Biochemist: A phenylalanine in a loop marks this site on our target, the MmcQ-like protein. The binder is an 81-residue minibinder.

Target: MNLETYYEYCLSKKGASEHFPFDEDTLVFKVGGKMFALSSLLQWEKNEPSVNLKCDPERAQELRAEYDDIKPGFHMSKVHWNTIALNGSLSNTLIKELIDHSYELVFKSLTKKIQNEIIELEN

Starting binder: LKALEEKLKEMEELASQASKNPAAVERLKKVIREFVALLKEHEDDEDEEKYPYYGYQFQKLYPRFERVLGKKDSKALFPGQ

Modelled complex:
Amino acid sequence: MNLETYYEYCLSKKGASEHFPFDEDTLVFKVGGKMFALSSLLQWEKNEPSVNLKCDPERAQELRAEYDDIKPGFHMSKVHWNTIALNGSLSNTLIKELIDHSYELVFKSLTKKIQNEIIELEN
Amino acid sequence: LKALEEKLKEMEELASQASKNPAAVERLKKVIREFVALLKEHEDDEDEEKYPYYGYQFQKLYPRFERVLGKKDSKALFPGQ
């Protein structure tokens, strides 16, 4: 998956916005003020792209056991986050599914008020 | 979180002193161990943004620590976060 495809897909999620909360290098996508995807632009430039995505803890363990390209979350909770290599063997379909999974978990964690505000957004 | 911020500042100071003061090198190693332990303790806290912040700030300083401590010692203190 290339940077443009990754960027456009994350930003296509309803209510998603881009941020740099930690440094000038770490691109973070948020929904309702909470992070759902984090990536280093420097790593993209070096052809070593990876993304941190939130994941159900049981599914996260299963994914790490199945795929060498999926590791415990870098700088994140190892229970709730994976680091996914984007320059390896993982299909764009699987990567997009994992982005969707992260977005859904984060969206569900928002208050009902914030969820409703996002649902009511015009595209 | 205050403890993480205080240790981050101390590590930065100690790294700047290390070329002139060998005792600062040993103190730096100790404070790094304490910082990494605190990061692990807070890894699953409710505020999912605060603790990654300190991890990313440490990552910015890591090349300075590596220059002061050497690759082996730095890797031993912070093995694959």

Structural biologist: All the structures and outcomes here are computed predictions, untested by experiment.

Biochemist: The starting binder is the current lead. Its loop residue Asp44 hydrogen-bonds to target Ser77, and its Tyr53, in helix 3, rests against target Phe22. What does D44H+Y53I do to the strength of the complex?

Structural biologist: It is predicted to weaken it. The binder cannot be placed reliably, and neither replacement can be singled out.

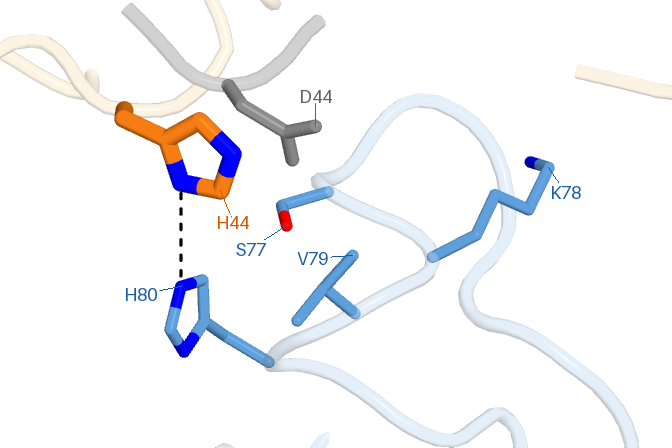
D44H near target Ser77 and Val79, with the old side chain gray, the new one orange and target residues blue. Throughout, dashed lines are the polar contacts of just the one model drawn; the discussion ignores those that don't recur across predictions.

Biochemist: In binder helix 3, Gly55 grazes target His75, while Tyr56 lies against target Phe22, Thr26 and His75. What would you expect from G55Q+Y56I?

Structural biologist: Probably no real change in predicted binding. Ile56 loses target Thr26, but Gln55 hydrogen-bonds to target His75, and binder Lys60 gains a salt bridge to target Asp23. Gains and losses may cancel.

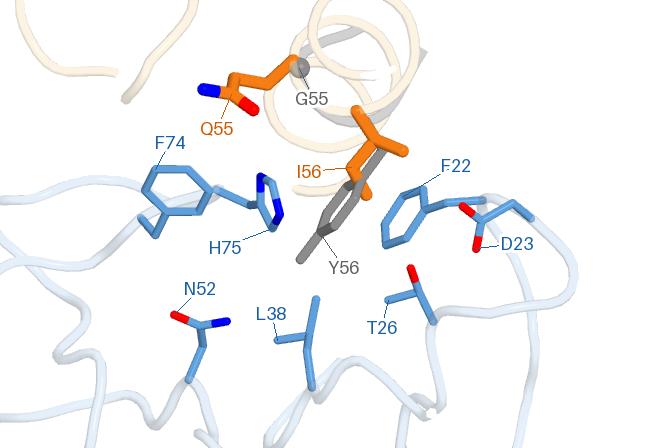
G55Q+Y56I with target Phe22, Asp23, Thr26 and His75.

Biochemist: Binder Glu49, also in helix 3, touches target Phe22 and Met35 and forms a salt bridge with target Lys30. Binder Gln57 hydrogen-bonds to that phenylalanine's backbone. Can E49G+Q57F out-bind the current lead?

Structural biologist: No, it is predicted to fall short. Its placement is uncertain, but neither new residue could supply the old polar contacts.

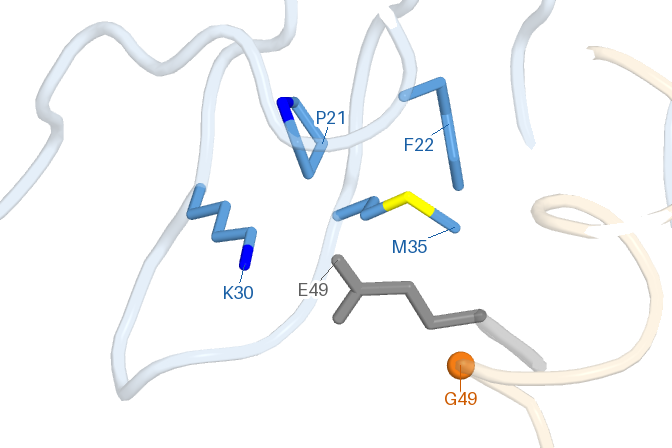
E49G laid onto the earlier pose, with target Phe22, Lys30 and Met35.

Biochemist: What does D44K+E49R do, reversing the charges facing target Ser77 and Lys30?

Structural biologist: It greatly weakens the modelled complex, leaving no dependable arrangement. Repulsion between Arg49 and target Lys30 may contribute.

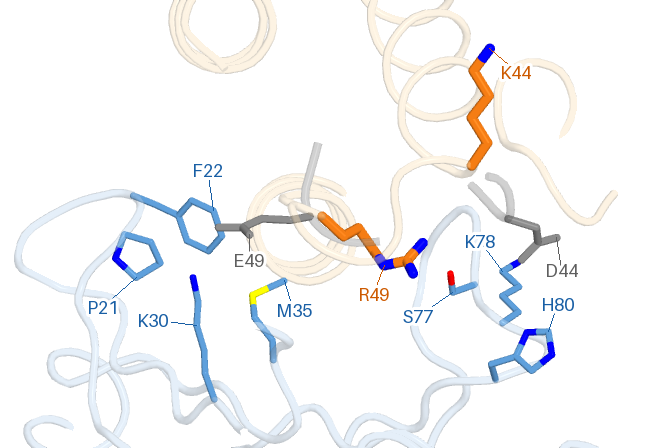
D44K+E49R with target Phe22, Lys30, Ser77 and Lys78.

Biochemist: Binder Glu43, in helix 2, touches target Ser77 and hydrogen-bonds to the backbone of target Lys78. Binder Gln59, in helix 3, hydrogen-bonds to target His75. What would you expect from E43D+Q59F?

Structural biologist: Probably weaker binding, going by the prediction. The geometry is unresolved, though aspartate may lack the reach, and phenylalanine cannot make glutamine's hydrogen bond.

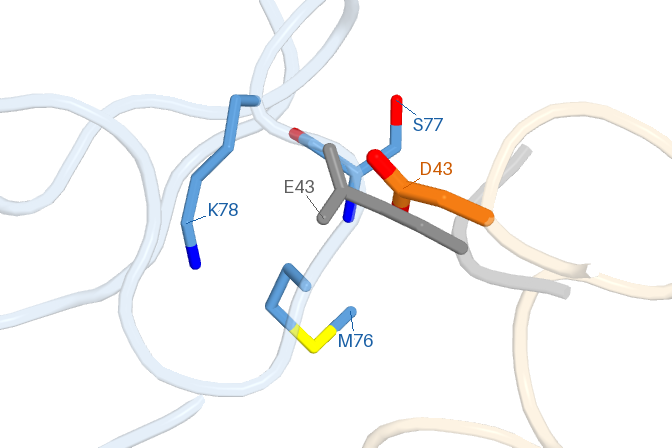
E43D laid onto the earlier pose, with target Met76, Ser77 and Lys78.

Biochemist: Binder Pro52, in helix 3, sits against target Phe22 and Met76. Can P52A out-bind the current lead?

Structural biologist: Yes, in the prediction it can, and it becomes the current lead. Ala52 retains only target Phe22, while binder Gln81 picks up target Phe74. Alanine probably suits the helix better while staying small enough to fit.

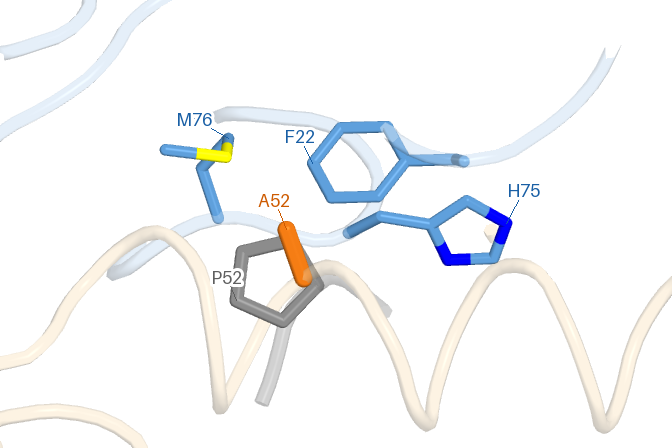
P52A with target Phe22, His75 and Met76.

Biochemist: Binder Ala3, in helix 1, has no lasting target contact, and Asp44 bonds to target Ser77. What does A3G+D44E do to the complex?

Structural biologist: It strengthens it, as computed, and both replacements carry forward. Gly3 stays out of contact, while Glu44 keeps the hydrogen bond and also reaches target Val79. The extra length may help, though this step does not isolate it.

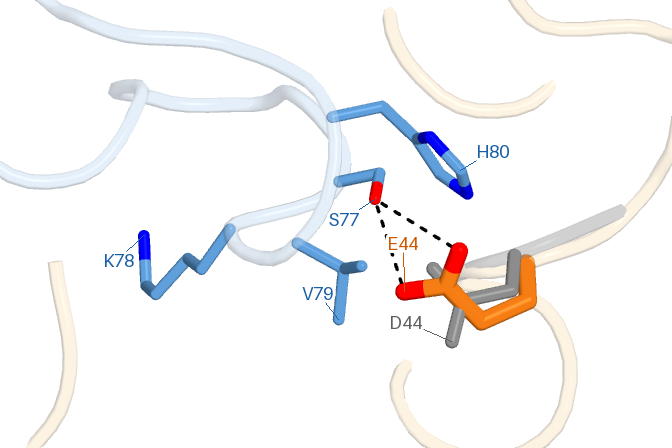
D44E with target Ser77, Lys78, Val79 and His80.

Biochemist: Binder Ala52 touches target Phe22, and Lys60, further along helix 3, brushes target Phe22 and Asp23. What should A52L+K60H do, if anything?

Structural biologist: Probably weaken binding greatly, the prediction says. No trustworthy placement emerges. Leucine may crowd the interface, but the histidine could also matter.

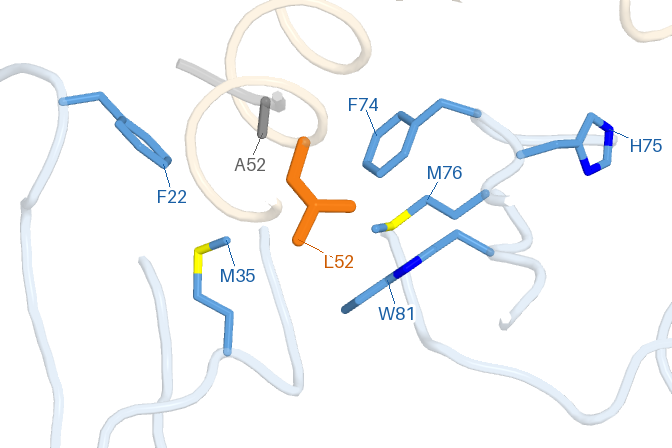
A52L with target Phe22, Met35, Met76 and Trp81.

Biochemist: Can E49L, replacing the acid paired with target Lys30, out-bind the current lead?

Structural biologist: No, its predicted binding falls far short. Leucine nestles among target Pro21, Phe22, Val28 and Met35, but the salt bridge disappears, as does binder Gln57's bond to the target backbone. Hydrophobic contact apparently cannot substitute for the charge.

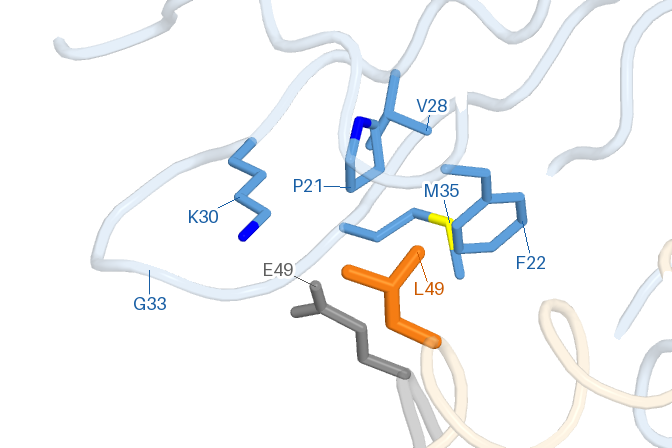
E49L with target Pro21, Phe22, Val28, Lys30 and Met35.

Biochemist: Binder Glu44 meets target Ser77 and Val79, while Gln59 now touches target Phe74 besides bonding to target His75. What does E44D+Q59I do?

Structural biologist: It sharply weakens the predicted complex. Asp44 keeps target Ser77 but loses Val79, and Ile59 merely leans on target His75. Both lost reach and the lost hydrogen bond may count.

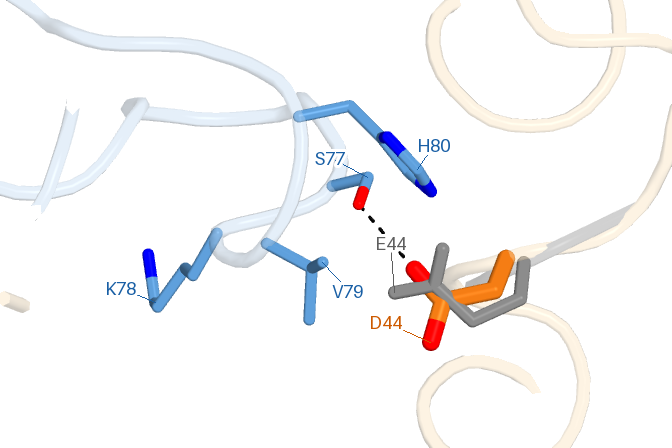
E44D with target Ser77 and Val79.

Biochemist: Binder Ala52 and Tyr56 share target Phe22, the tyrosine also meeting target Thr26 and His75. What do you expect of A52Q+Y56F?

Structural biologist: Much weaker binding is expected. The binder shifts, bringing Gln52 against target Met35 and Trp81, and Phe56 toward target Leu38 and its neighbours. Binder Glu43, Glu44 and Glu48 all lose hydrogen bonds. Bulk at position 52 could be responsible, though it is not tested alone.

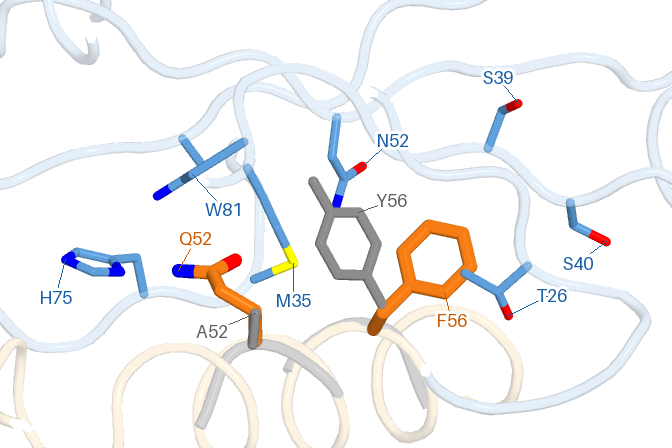
A52Q+Y56F, the old binder laid onto the new pose, with target Thr26, Met35 and Trp81.

Biochemist: Can E43R, replacing the glutamate that holds the backbone of target Lys78, out-bind the current lead?

Structural biologist: No, it falls far short in the prediction. Arg43 finds no stable partner, and binder Tyr51 loses target His75 and Met76. The target backbone probably needs a hydrogen-bond acceptor, which arginine's side chain lacks.

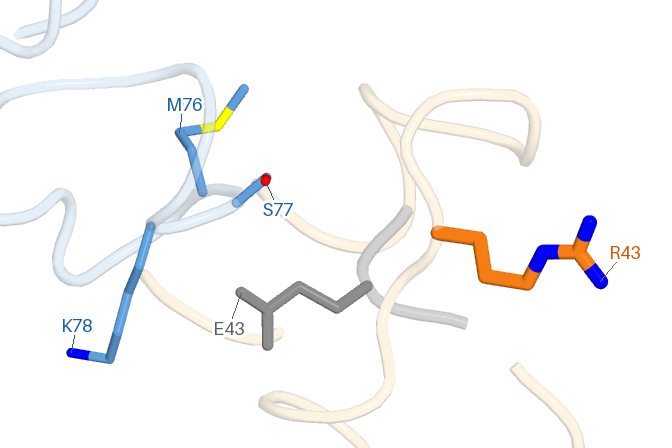
E43R with target Met76, Ser77 and Lys78.

Biochemist: E43W+G55H changes that same glutamate along with binder Gly55, whose backbone now hydrogen-bonds to target His75. What does it do to the complex?

Structural biologist: It weakens it greatly, as modelled. His55 touches target Phe74 and bonds to target His75, but Trp43 makes no lasting contact, and binder Glu44 and Gln59 lose their hydrogen bonds. Releasing the target loop around Ser77 plausibly outweighs any gain.

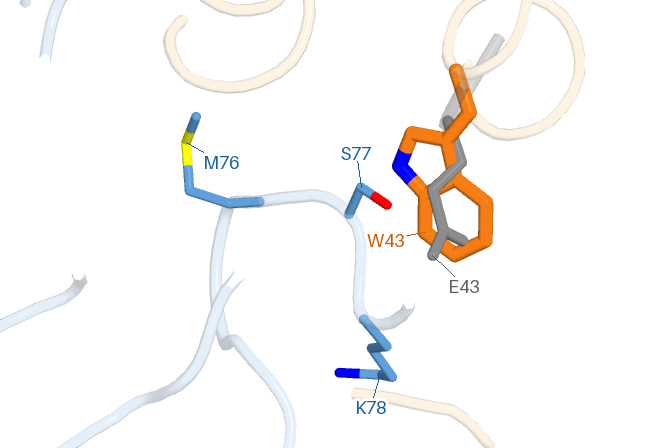
E43W with target Met76, Ser77 and Lys78.

Biochemist: What would you expect from E49P+G55S, at the positions engaging target Lys30 and His75?

Structural biologist: Probably a large loss of computed binding. The binder sits differently, with Ser55 against target Phe74. Pro49 still touches target Phe22 and Met35 but offers no salt bridge, and it may disturb the helix.

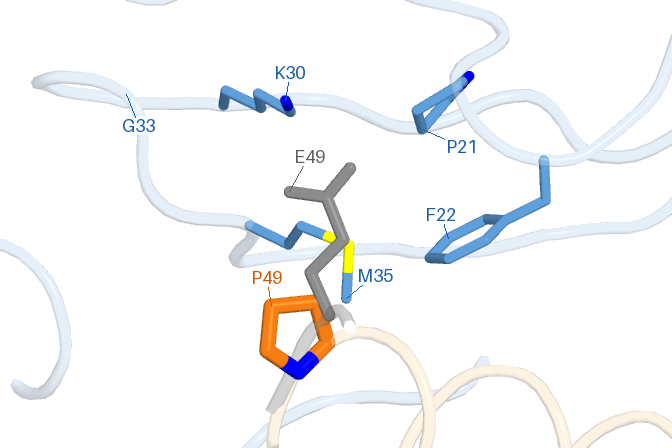
E49P with target Phe22, Lys30 and Met35.

Biochemist: Binder Gly55 bonds to target His75. The binder's terminal Gln81 touches target Phe74 and bonds through its own backbone to target Lys78. Can G55Q+Q81F out-bind the current lead?

Structural biologist: No, a tie is predicted, so the current lead stays. Both new residues touch target His75, Gln55 with a hydrogen bond, and binder Lys60 bonds to the backbone of target Phe22. It looks like an even trade.

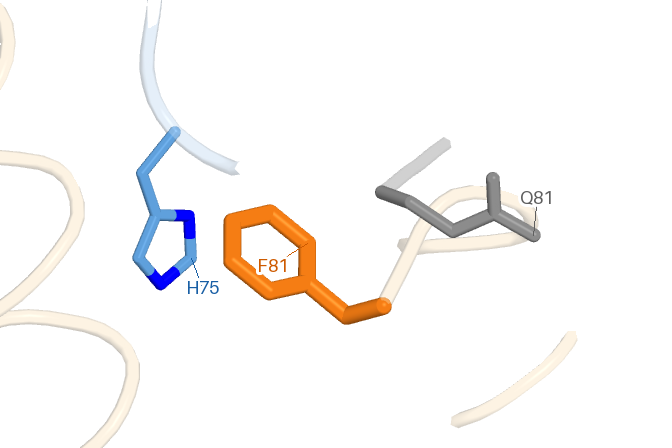
Q81F, the old binder laid onto the new pose, with target His75.

Biochemist: Binder Ser19, in helix 1, and Phe58, in helix 3, have no persistent target contacts. What does S19E+F58Q do?

Structural biologist: It strengthens predicted binding, and both replacements join the current lead. Glu19 stays off the target and Gln58 only skims target His75, so the contacts do not explain the gain.

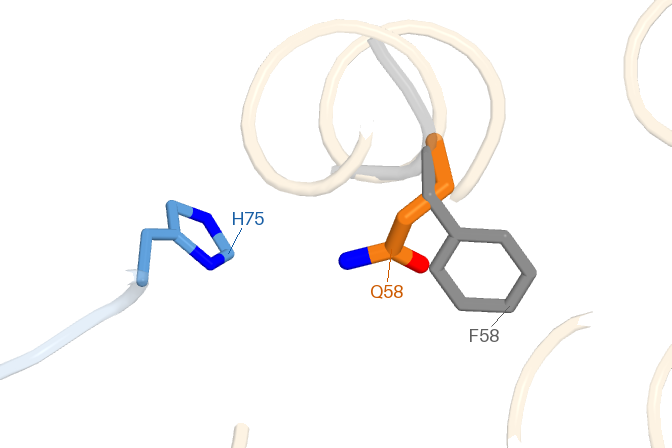
F58Q with target His75.

Biochemist: Binder Glu48, in helix 3, forms a salt bridge with target Lys54 and hydrogen-bonds to target Trp81, while binder Tyr53 rests on target Phe22. What would you expect from E48L+Y53F?

Structural biologist: Probably much weaker binding, by the prediction, with no reliable placement. Leucine cannot make either of the glutamate's polar contacts, which may be why.

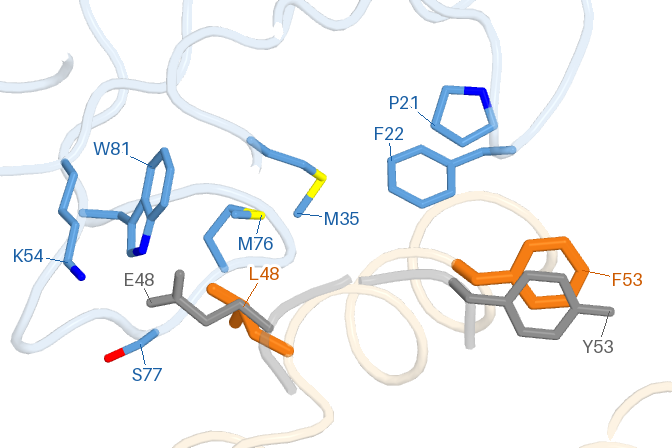
E48L+Y53F with target Phe22, Lys54 and Trp81.

Biochemist: Binder Tyr51, in helix 3, lies against target His75 and Met76, while binder Gln59 touches target Phe74 and hydrogen-bonds to target His75. Can Y51H+Q59K out-bind the current lead?

Structural biologist: No, it is predicted to fall short. Both new residues only graze target His75, and binder Gly55 loses its backbone bond there. A looser hold on that target loop is the likely cause.

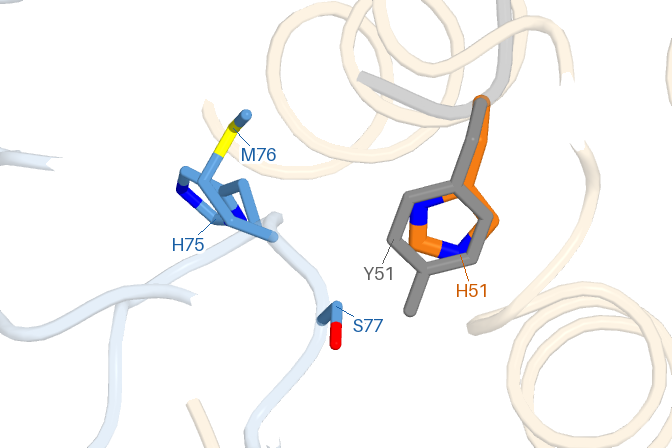
Y51H with target His75, Met76 and Ser77.

Biochemist: What does Y53F alone, beside target Phe22, do to the strength of the complex?

Structural biologist: Nothing notable in the prediction, and it is not kept. Phe53 still rests on target Phe22, so the hydroxyl seems dispensable. That points to E48L as the damaging replacement in E48L+Y53F.

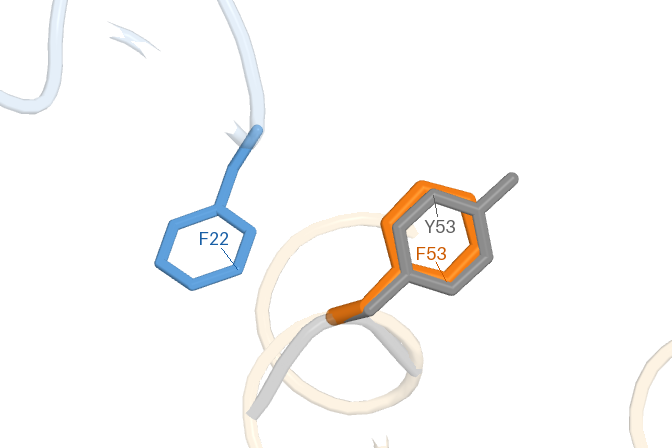
Y53F with target Phe22.

Biochemist: Which design comes out best overall?

Structural biologist: The one carrying A3G+S19E+D44E+P52A+F58Q. It is predicted to bind far better than the start, with a confidently modelled interface.

Final binder: LKGLEEKLKEMEELASQAEKNPAAVERLKKVIREFVALLKEHEEDEDEEKYAYYGYQQQKLYPRFERVLGKKDSKALFPGQ

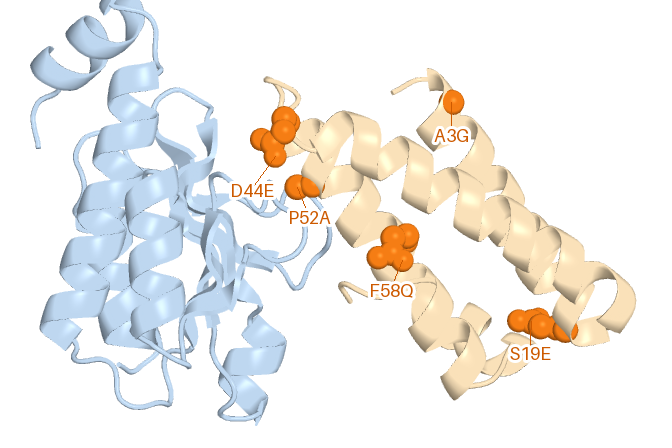
The whole final complex, with the target pale blue, the binder pale orange and the side chains that differ from the start as orange spheres.

Biochemist: So what does this target want from a binder?

Structural biologist: The predictions favor four binder glutamates. Glu48 and Glu49 pair with target Lys54 and Lys30 respectively, while Glu43 and Glu44 hold the target loop from Ser77 to Val79. Around target Phe22, they favor a small Ala52, aromatic rings at binder positions 53 and 56, and Gln57 bonding to the target backbone. At target His75, they favor packing from binder Tyr51 and hydrogen bonds from Gln59 and position 55, where glycine or glutamine can serve. They argue against removing or reversing those negative charges, shortening the glutamates at 43 and 44, adding bulk at 52 or giving up the glutamine at 59, though much of that evidence comes from paired replacements.